Changing a nanobody against a Rhizobium DUF736 protein

The target is a DUF736 domain-containing protein from Rhizobium: MTTIGKFKKSNNNAFSGGIFTVELQSSDVHIIPFSTPVSANAPSHRVIVGGVEIGVAWTRLAPKDGHYLRLDLDEPSFAAPIYADLFKDQIGEGFTLVLARGATPQGGG

The starting nanobody, numbered sequentially along its chain, is: EVQLVESGGGLVQAGGSLRLSCVASGINVSDRFMAWYRQPPGNERDWVATIVESRTFYADSVKGRFTVSRDNAKNTLYLQMNSLEPEDTATYYCWDFDLFIWGQGTLVTVSS

Backbone model:
């Protein structure tokens, strides 16, 4: 598993931190909840990099890991979308973003 | 108690070089997600370089001139700064992404 980012959770279920990959290098990343979710299967958060929305995240539940966020990041300069999972660290108050190999977006379409 | 202590700053003429050090205590720098930032006089802190595991990343303004590295035996993070420009004048800070802590900073002044 490749660590590509680190985040701190703030009030109101938002996150701030950095992402560092070949395609995206920013220390100014915010993961902000939607104020009015459209449906249970809709994304729960938007992902803002340097003030620009580049993706969304879904809240997921895994039997072993509990709740985590699945991020889907796509920007015209990327060769391909970046998929990653945000997990709470076992120790401390931080969250670790890990690259998701071969992952596809939620849903068929 | 965890501390990050920067050193190696000073006055240097444009075109010159400096190596900054960030000595850590209370944590082991090996494989950690760490970075250098800088704060020019009267401005916000700007990201400079990041190291995570064996990967390094640089702001466009410093690519090719600056190199971030670490020495695990000395528990120290380095920033090698070459071809310095007056625009590189700033207080340079070490940052740990795992604990969200800063060092005290070291001043670099580049004269023309």
């Amino acid at each position: 598993m490749t660590t590509i980012g680190k985040f701190k959770k703030s009030n109101n279920n938002a996150f701030s931190g950095g992402i560092f990959t070949v395609e995206l290098q920013s220390s100014d990343v915010h993961i902000i909840p939607f104020s009015t979710p459209v449906s249970a299967n809709a994304p729960s958060h938007r992902v803002i990099v340097g003030g620009v929305e580049i993706g969304v995240a879904w809240t997921r539940l895994a039997p072993k890991d509990g709740h985590y966020l699945r991020l889907d990041l796509d920007e015209p300069s990327f060769a391909a979308p970046i998929y990653a999972d945000l997990f709470k660290d076992q120790i401390g108050e931080g969250f670790t973003l890990v690259l998701a190999r071969g992952a596809t977006p939620q849903g068929g379409g | 108690e965890v501390q990050l202590v920067e050193s190696g700053g000073g006055l240097v003429q444009a075109g010159g070089s400096l190596r900054l050090s960030c000595v850590a205590s209370g944590i082991n720098v090996s494989d950690r997600f760490m970075a250098w930032y800088r704060q020019p006089p009267g401005n916000e802190r700007d990201w400079v370089a990041t190291i995570v595991e064996s990967r390094t990343f640089y702001a466009d303004s410093v690519k090719g001139r600056f190199t971030v590295s670490r020495d695990n035996a000395k528990n120290t993070l380095y920033l090698q700064m070459n071809s310095l420009e007056p625009e590189d004048t700033a207080t340079y800070y070490c940052w740990d992404f795992d604990l969200f802590i800063w060092g005290q900073g070291t001043l670099v002044t580049v004269s023309s």

All structures and binding outcomes here are computational estimates, and none has been measured.

What does F33Y/F97G do to the starting nanobody? It is predicted to diminish binding. In CDR1, F33 lies against target T3, I4, G5, K6 and F20, while tyrosine keeps only the last three. In CDR3, F97 covers target K6 and F20, but glycine, lacking a side chain, just grazes K6. Binder F100 picks up K6, apparently too little compensation. The starting design remains the reference.

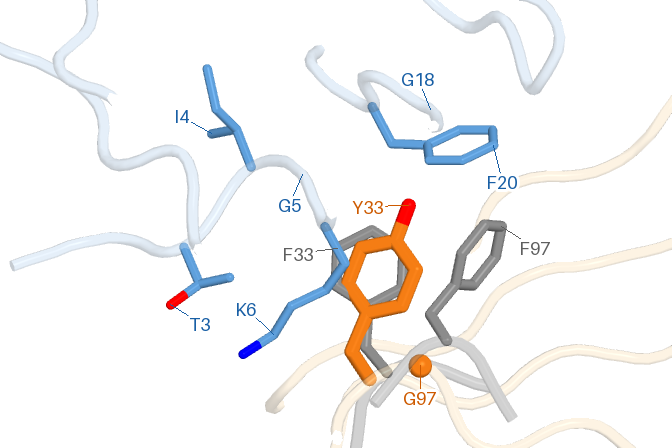
F33Y/F97G near target T3 to K6, G18 and F20, with old side chains gray, new ones orange and target residues blue. In every panel, a dashed line is a polar contact in that particular model; a bond that most other predictions lack is treated as absent in the text.

How does F33Q/F57T fare? It scores far below the reference, and the complex cannot be modelled reliably. F57, in CDR2, normally rests against target F20, T21 and Q25. Both changes replace a ring beside target F20 with a smaller polar group, which plausibly strips away nonpolar cover.

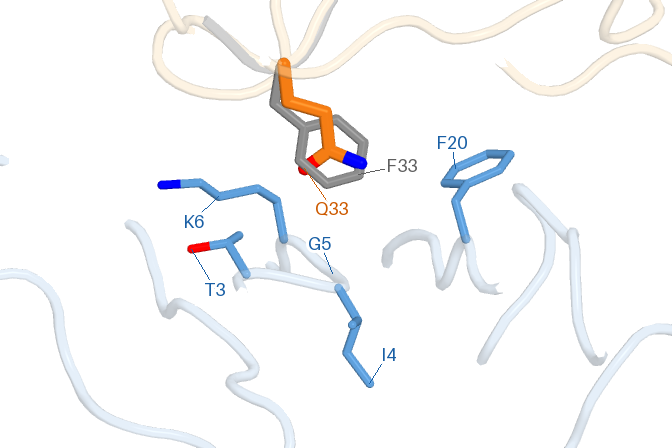
F33Q laid onto the earlier design's pose, near target T3 to K6 and F20.

What about F33V/Y58R? The pair is predicted to be harmless, scoring about level with the reference, and is not kept. V33 retains only target K6, while binder E53 gains a hydrogen bond to the backbone of target T3. Position 58 in CDR2 merely brushes target Q25 with either side chain. The broad reach of F33 thus seems dispensable.

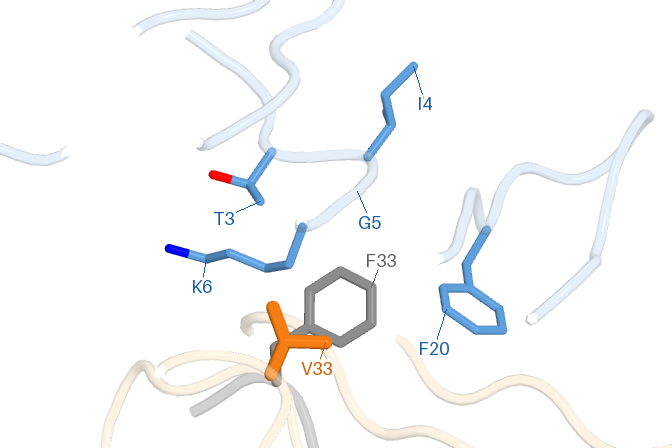
F33V beside target T3 to K6 and F20.

What happens with F97L/D98W in CDR3? The modelled interface deteriorates sharply, leaving no dependable arrangement. In the reference, D98 forms a salt bridge with target K6, although it also sits near the like charge of target D89. Tryptophan removes that repulsion but sacrifices the bridge, and leucine removes the neighboring ring. Either loss could matter.

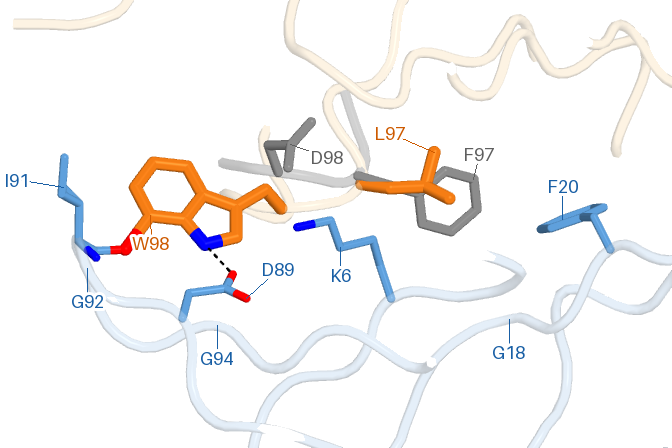
F97L/D98W near target K6, G18, F20, D89 and G94.

Where does V29I/F33I, in CDR1, land? It scores below the reference. Position 29 has no lasting contact with the target before or after. I33 touches target G5 and K6 but gives up T3, I4 and F20, and framework W47 loses target S27. Valine at 33 made even fewer contacts without a penalty, so lost coverage alone does not explain this.

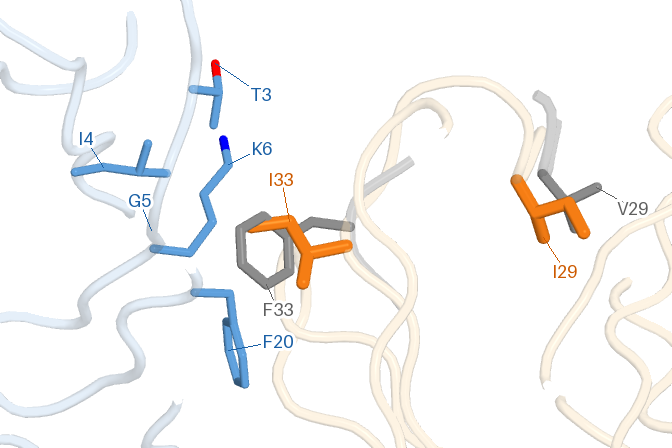
V29I/F33I with target T3 to K6 and F20.

What is the effect of T50F/F57Y/F100W? It is computed to be strongly unfavorable, and no trustworthy complex emerges. In the reference, T50 in CDR2 and F57 both meet target F20, while F100 in CDR3 lies against target F7, K8 and G94. All three side chains grow, so crowding is a possible cause.

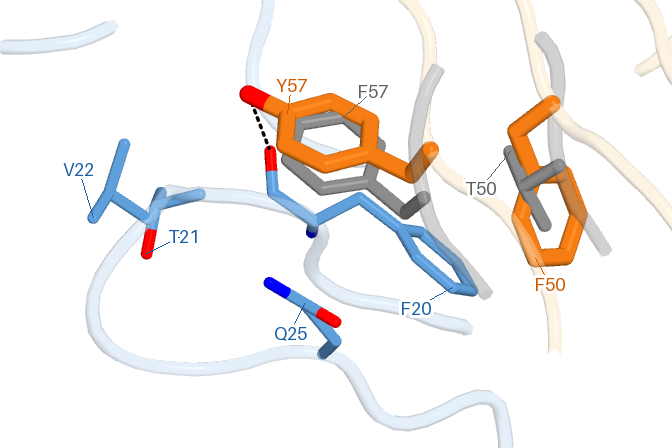
T50F/F57Y near target F20, T21, V22 and Q25.

How does F33V/T50V compare? It is predicted to boost binding and becomes the reference. V33 again touches only target K6. V50 meets target F20 as threonine did, but with a methyl in place of the hydroxyl, which should suit an aromatic neighbor. Binder W47 trades target S27 for Q25, and binder E53 hydrogen bonds to target T3. Since F33V was neutral alongside Y58R, T50V is the likelier contributor, though it is not tested alone.

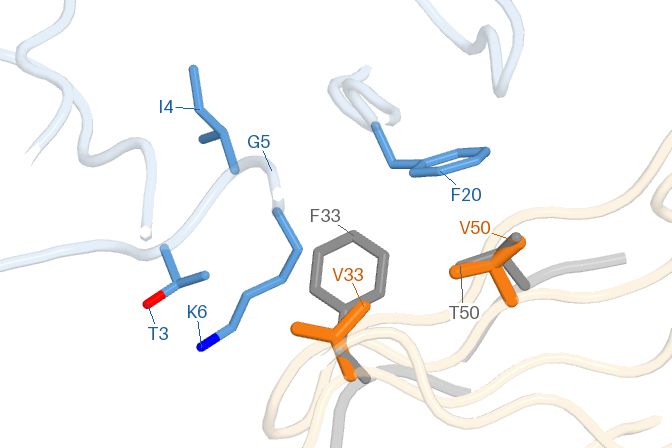
F33V/T50V beside target T3 to K6 and F20.

What comes of F57Y/F97L/F100I on this reference? It scores far lower, with no reliable placement on the target. The three phenylalanines together cover target K6, F7, K8, F20, T21 and Q25. Two become aliphatic and the third gains a hydroxyl, disturbing several patches at once, so the cause cannot be singled out.

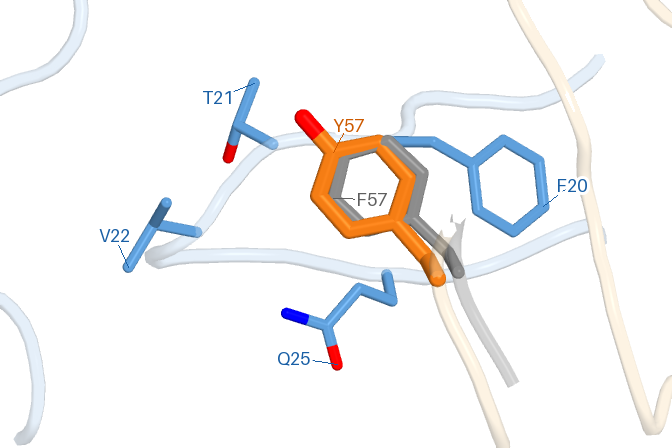
F57Y near target F20, T21, V22 and Q25.

And R55G/F97M? This round is predicted to be very harmful. R55 in CDR2 hydrogen bonds to the backbone of target T3, whereas glycine makes no lasting contact. M97 still reaches target K6 and F20. New contacts, including a bond from binder S54 to the target F20 backbone, do not rescue the design. The lost arginine bond may be responsible, as may a floppier loop or methionine's less rigid shape.

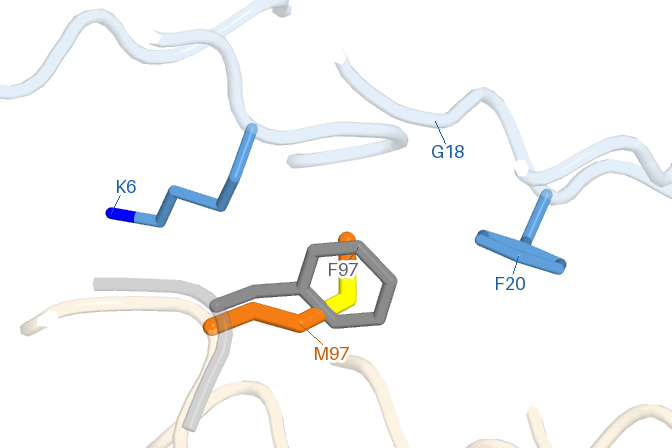
F97M beside target K6, G18 and F20.

What does F57Y/F100I do with F97 left in place? The modelled interface deteriorates greatly. Y57 keeps target F20, T21 and Q25, but I100 loses target F7 and only skims K8. Binder D98 gains a backbone hydrogen bond to that lysine. The clearest loss is at 100, where isoleucine seems unable to match the ring's reach, although the tyrosine may also carry a cost.

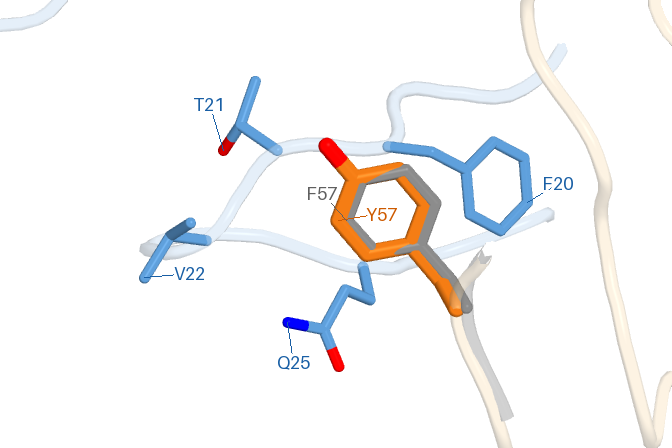
F57Y with target F20, T21, V22 and Q25.

How does V33I/F57Y turn out? It is computed to be unfavorable. I33 adds target T3 and G5 to K6, Y57 keeps the same partners as phenylalanine, and binder D98 is no longer close to target D89. These contacts do not explain the decline, but they show that touching more residues need not improve the prediction.

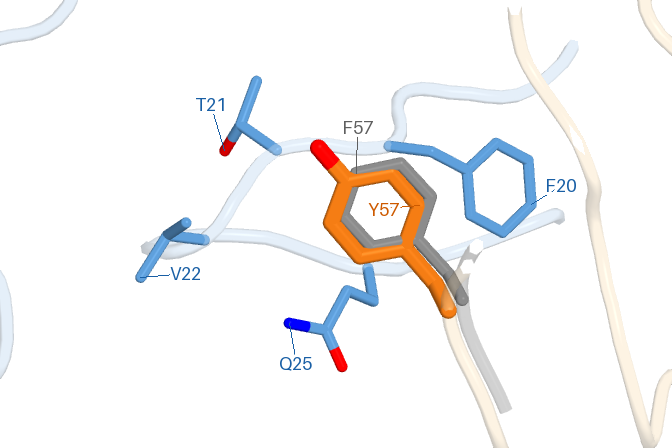
F57Y next to target F20, T21, V22 and Q25.

What follows from N28T/F97W? The modelled interface improves, and this design becomes the reference. W97 keeps target K6 and F20 and extends to G17, G18 and S27, while binder F100 regains target G94. Glycines leave a strand's backbone exposed, offering a plausible resting place for the broad indole ring. Position 28 in CDR1 makes no lasting contact either way, so tryptophan is the likelier source of the gain.

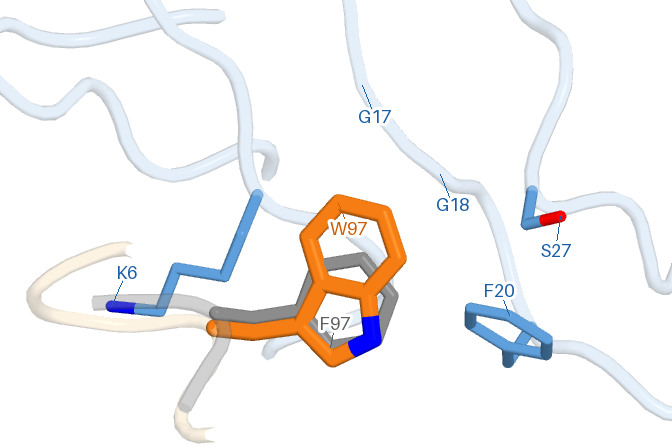
F97W beside target K6, G17, G18, F20 and S27.

What about F57E/F100T? It is predicted to diminish binding severely, and the complex is too uncertain to read. Glutamate would put a charge where a ring met target F20, and threonine is probably too short to span target F7, K8 and G94. Both remove large nonpolar surfaces.

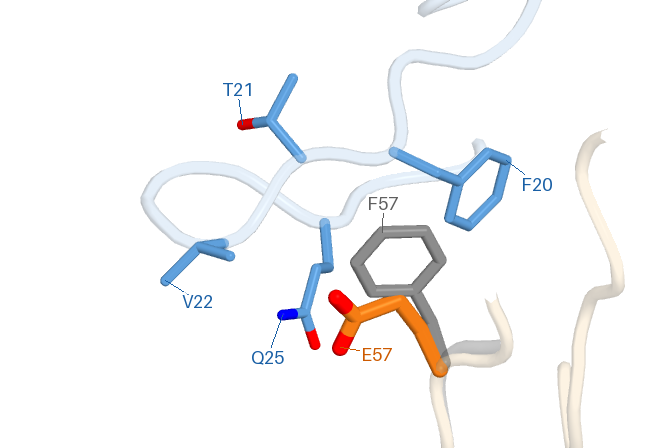
F57E laid onto the earlier design's pose, near target F20, T21, V22 and Q25.

Where does R32H/V52I/T56L leave the design? It scores above the reference and replaces it. In CDR2, V52 touched target T3, and the longer isoleucine also reaches I4. Binder E53 adds a hydrogen bond to the target T3 backbone and nestles against that residue, while binder R55 recovers a bond to the target F20 backbone. Positions 32 and 56 make no lasting contact before or after. A snugger CDR2 is a reasonable explanation, though the three changes share the credit.

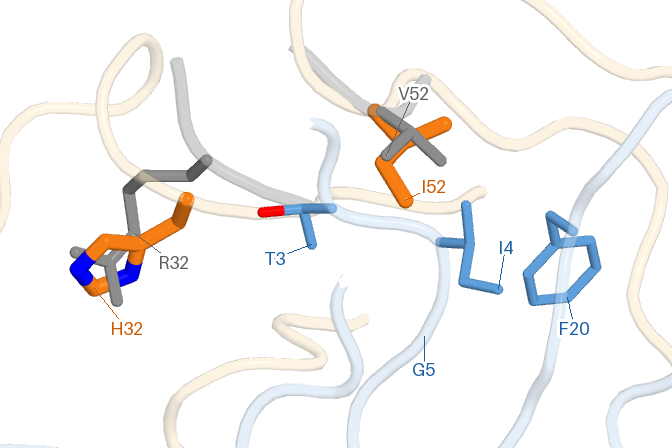
R32H/V52I with target T3, I4, G5 and F20.

How does E53R/F57L, in CDR2, fare? It is computed to be highly unfavorable. E53 held target T3 through hydrogen bonds, which R53 loses entirely, perhaps because arginine donates bonds where glutamate accepts them. L57 keeps target F20 but drops T21 and Q25. Framework Y37 gains target S27, evidently a poor exchange.

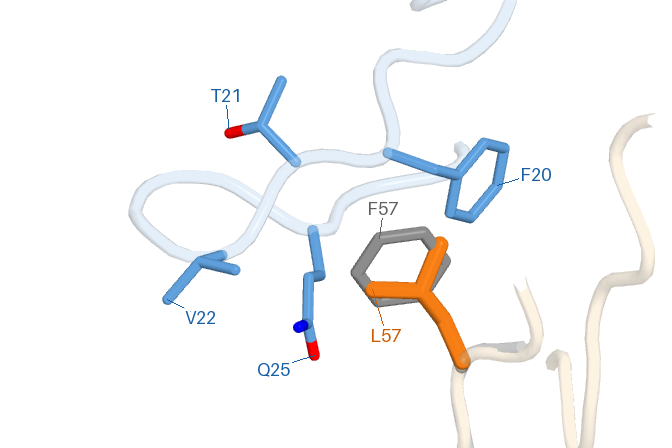
F57L near target F20, T21, V22 and Q25.

What happens with I52T/F57W/F100L? It scores far below the reference. T52 loses target T3 and I4, and L100 keeps only target K8. W57 adds target V22, yet binder R55 loses both bonds to the target backbone and binder W97 leaves target F20. The bigger ring or the smaller residue at 52 may unseat the surrounding contacts.

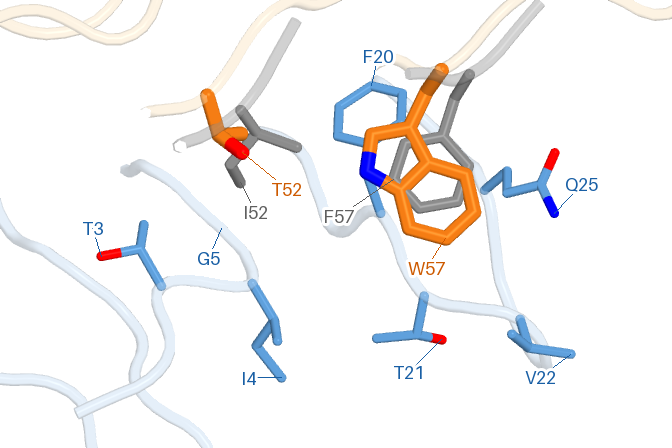
I52T/F57W near target T3 to G5, F20 to V22 and Q25.

What is the effect of V33F/V50T/W97E? It is predicted to be very harmful, with no credible complex. Two changes restore starting residues that once supported a well-defined interface, which casts suspicion on W97E. Glutamate might pair with target K6, but it could hardly replace the indole across target G17, G18 and F20.

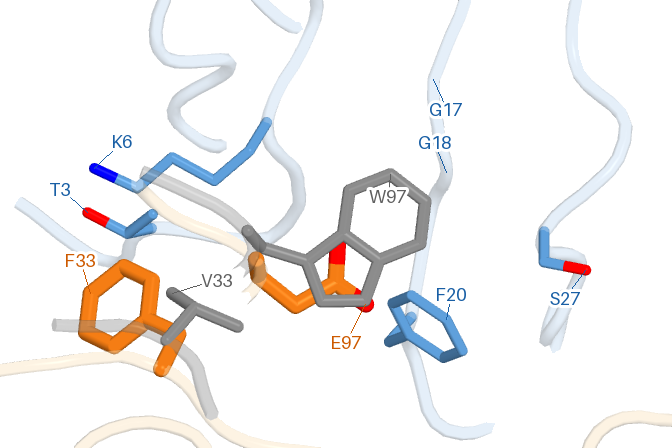
V33F/W97E near target T3, K6, G17, G18, F20 and S27.

The best design is the reference set by R32H/V52I/T56L, which also carries F33V/T50V and N28T/F97W. It scores far above the start, and its interface is modelled with confidence. Its sequence is: EVQLVESGGGLVQAGGSLRLSCVASGITVSDHVMAWYRQPPGNERDWVAVIIESRLFYADSVKGRFTVSRDNAKNTLYLQMNSLEPEDTATYYCWDWDLFIWGQGTLVTVSS

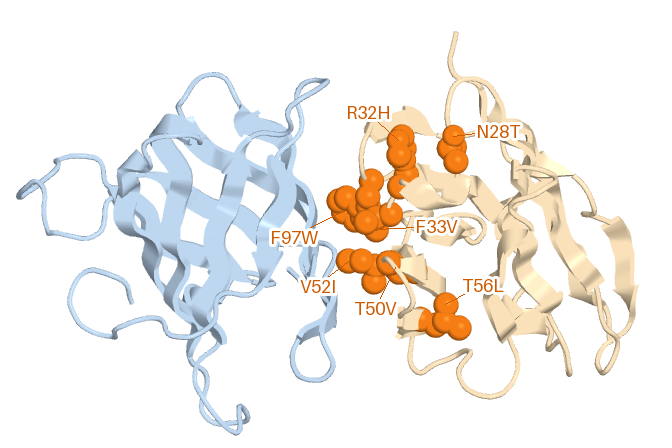
The whole final complex, with the target pale blue, the binder pale orange and side chains that differ from the start as orange spheres.

What does this target want from a binder? The predictions favor nonpolar cover around target F20, supplied by binder W47, V50, F57 and W97, with the tryptophan at 97 extending over target G17 and G18. At target T3 and I4 they favor isoleucine at binder position 52, flanked by hydrogen bonding from E53 and R55. Target K6 is met by a compact V33 and the negative charge of D98, while F100 supplies a ring for target F7, K8 and G94.

The predictions disfavor smaller or charged residues at binder position 97, isoleucine at 33, and removal of the polar partners at 53, 55 and 98. Every design that replaces F57 or F100 scores lower, even with another aromatic residue. Because changes always come in combination, these preferences are inferences from the pattern across rounds.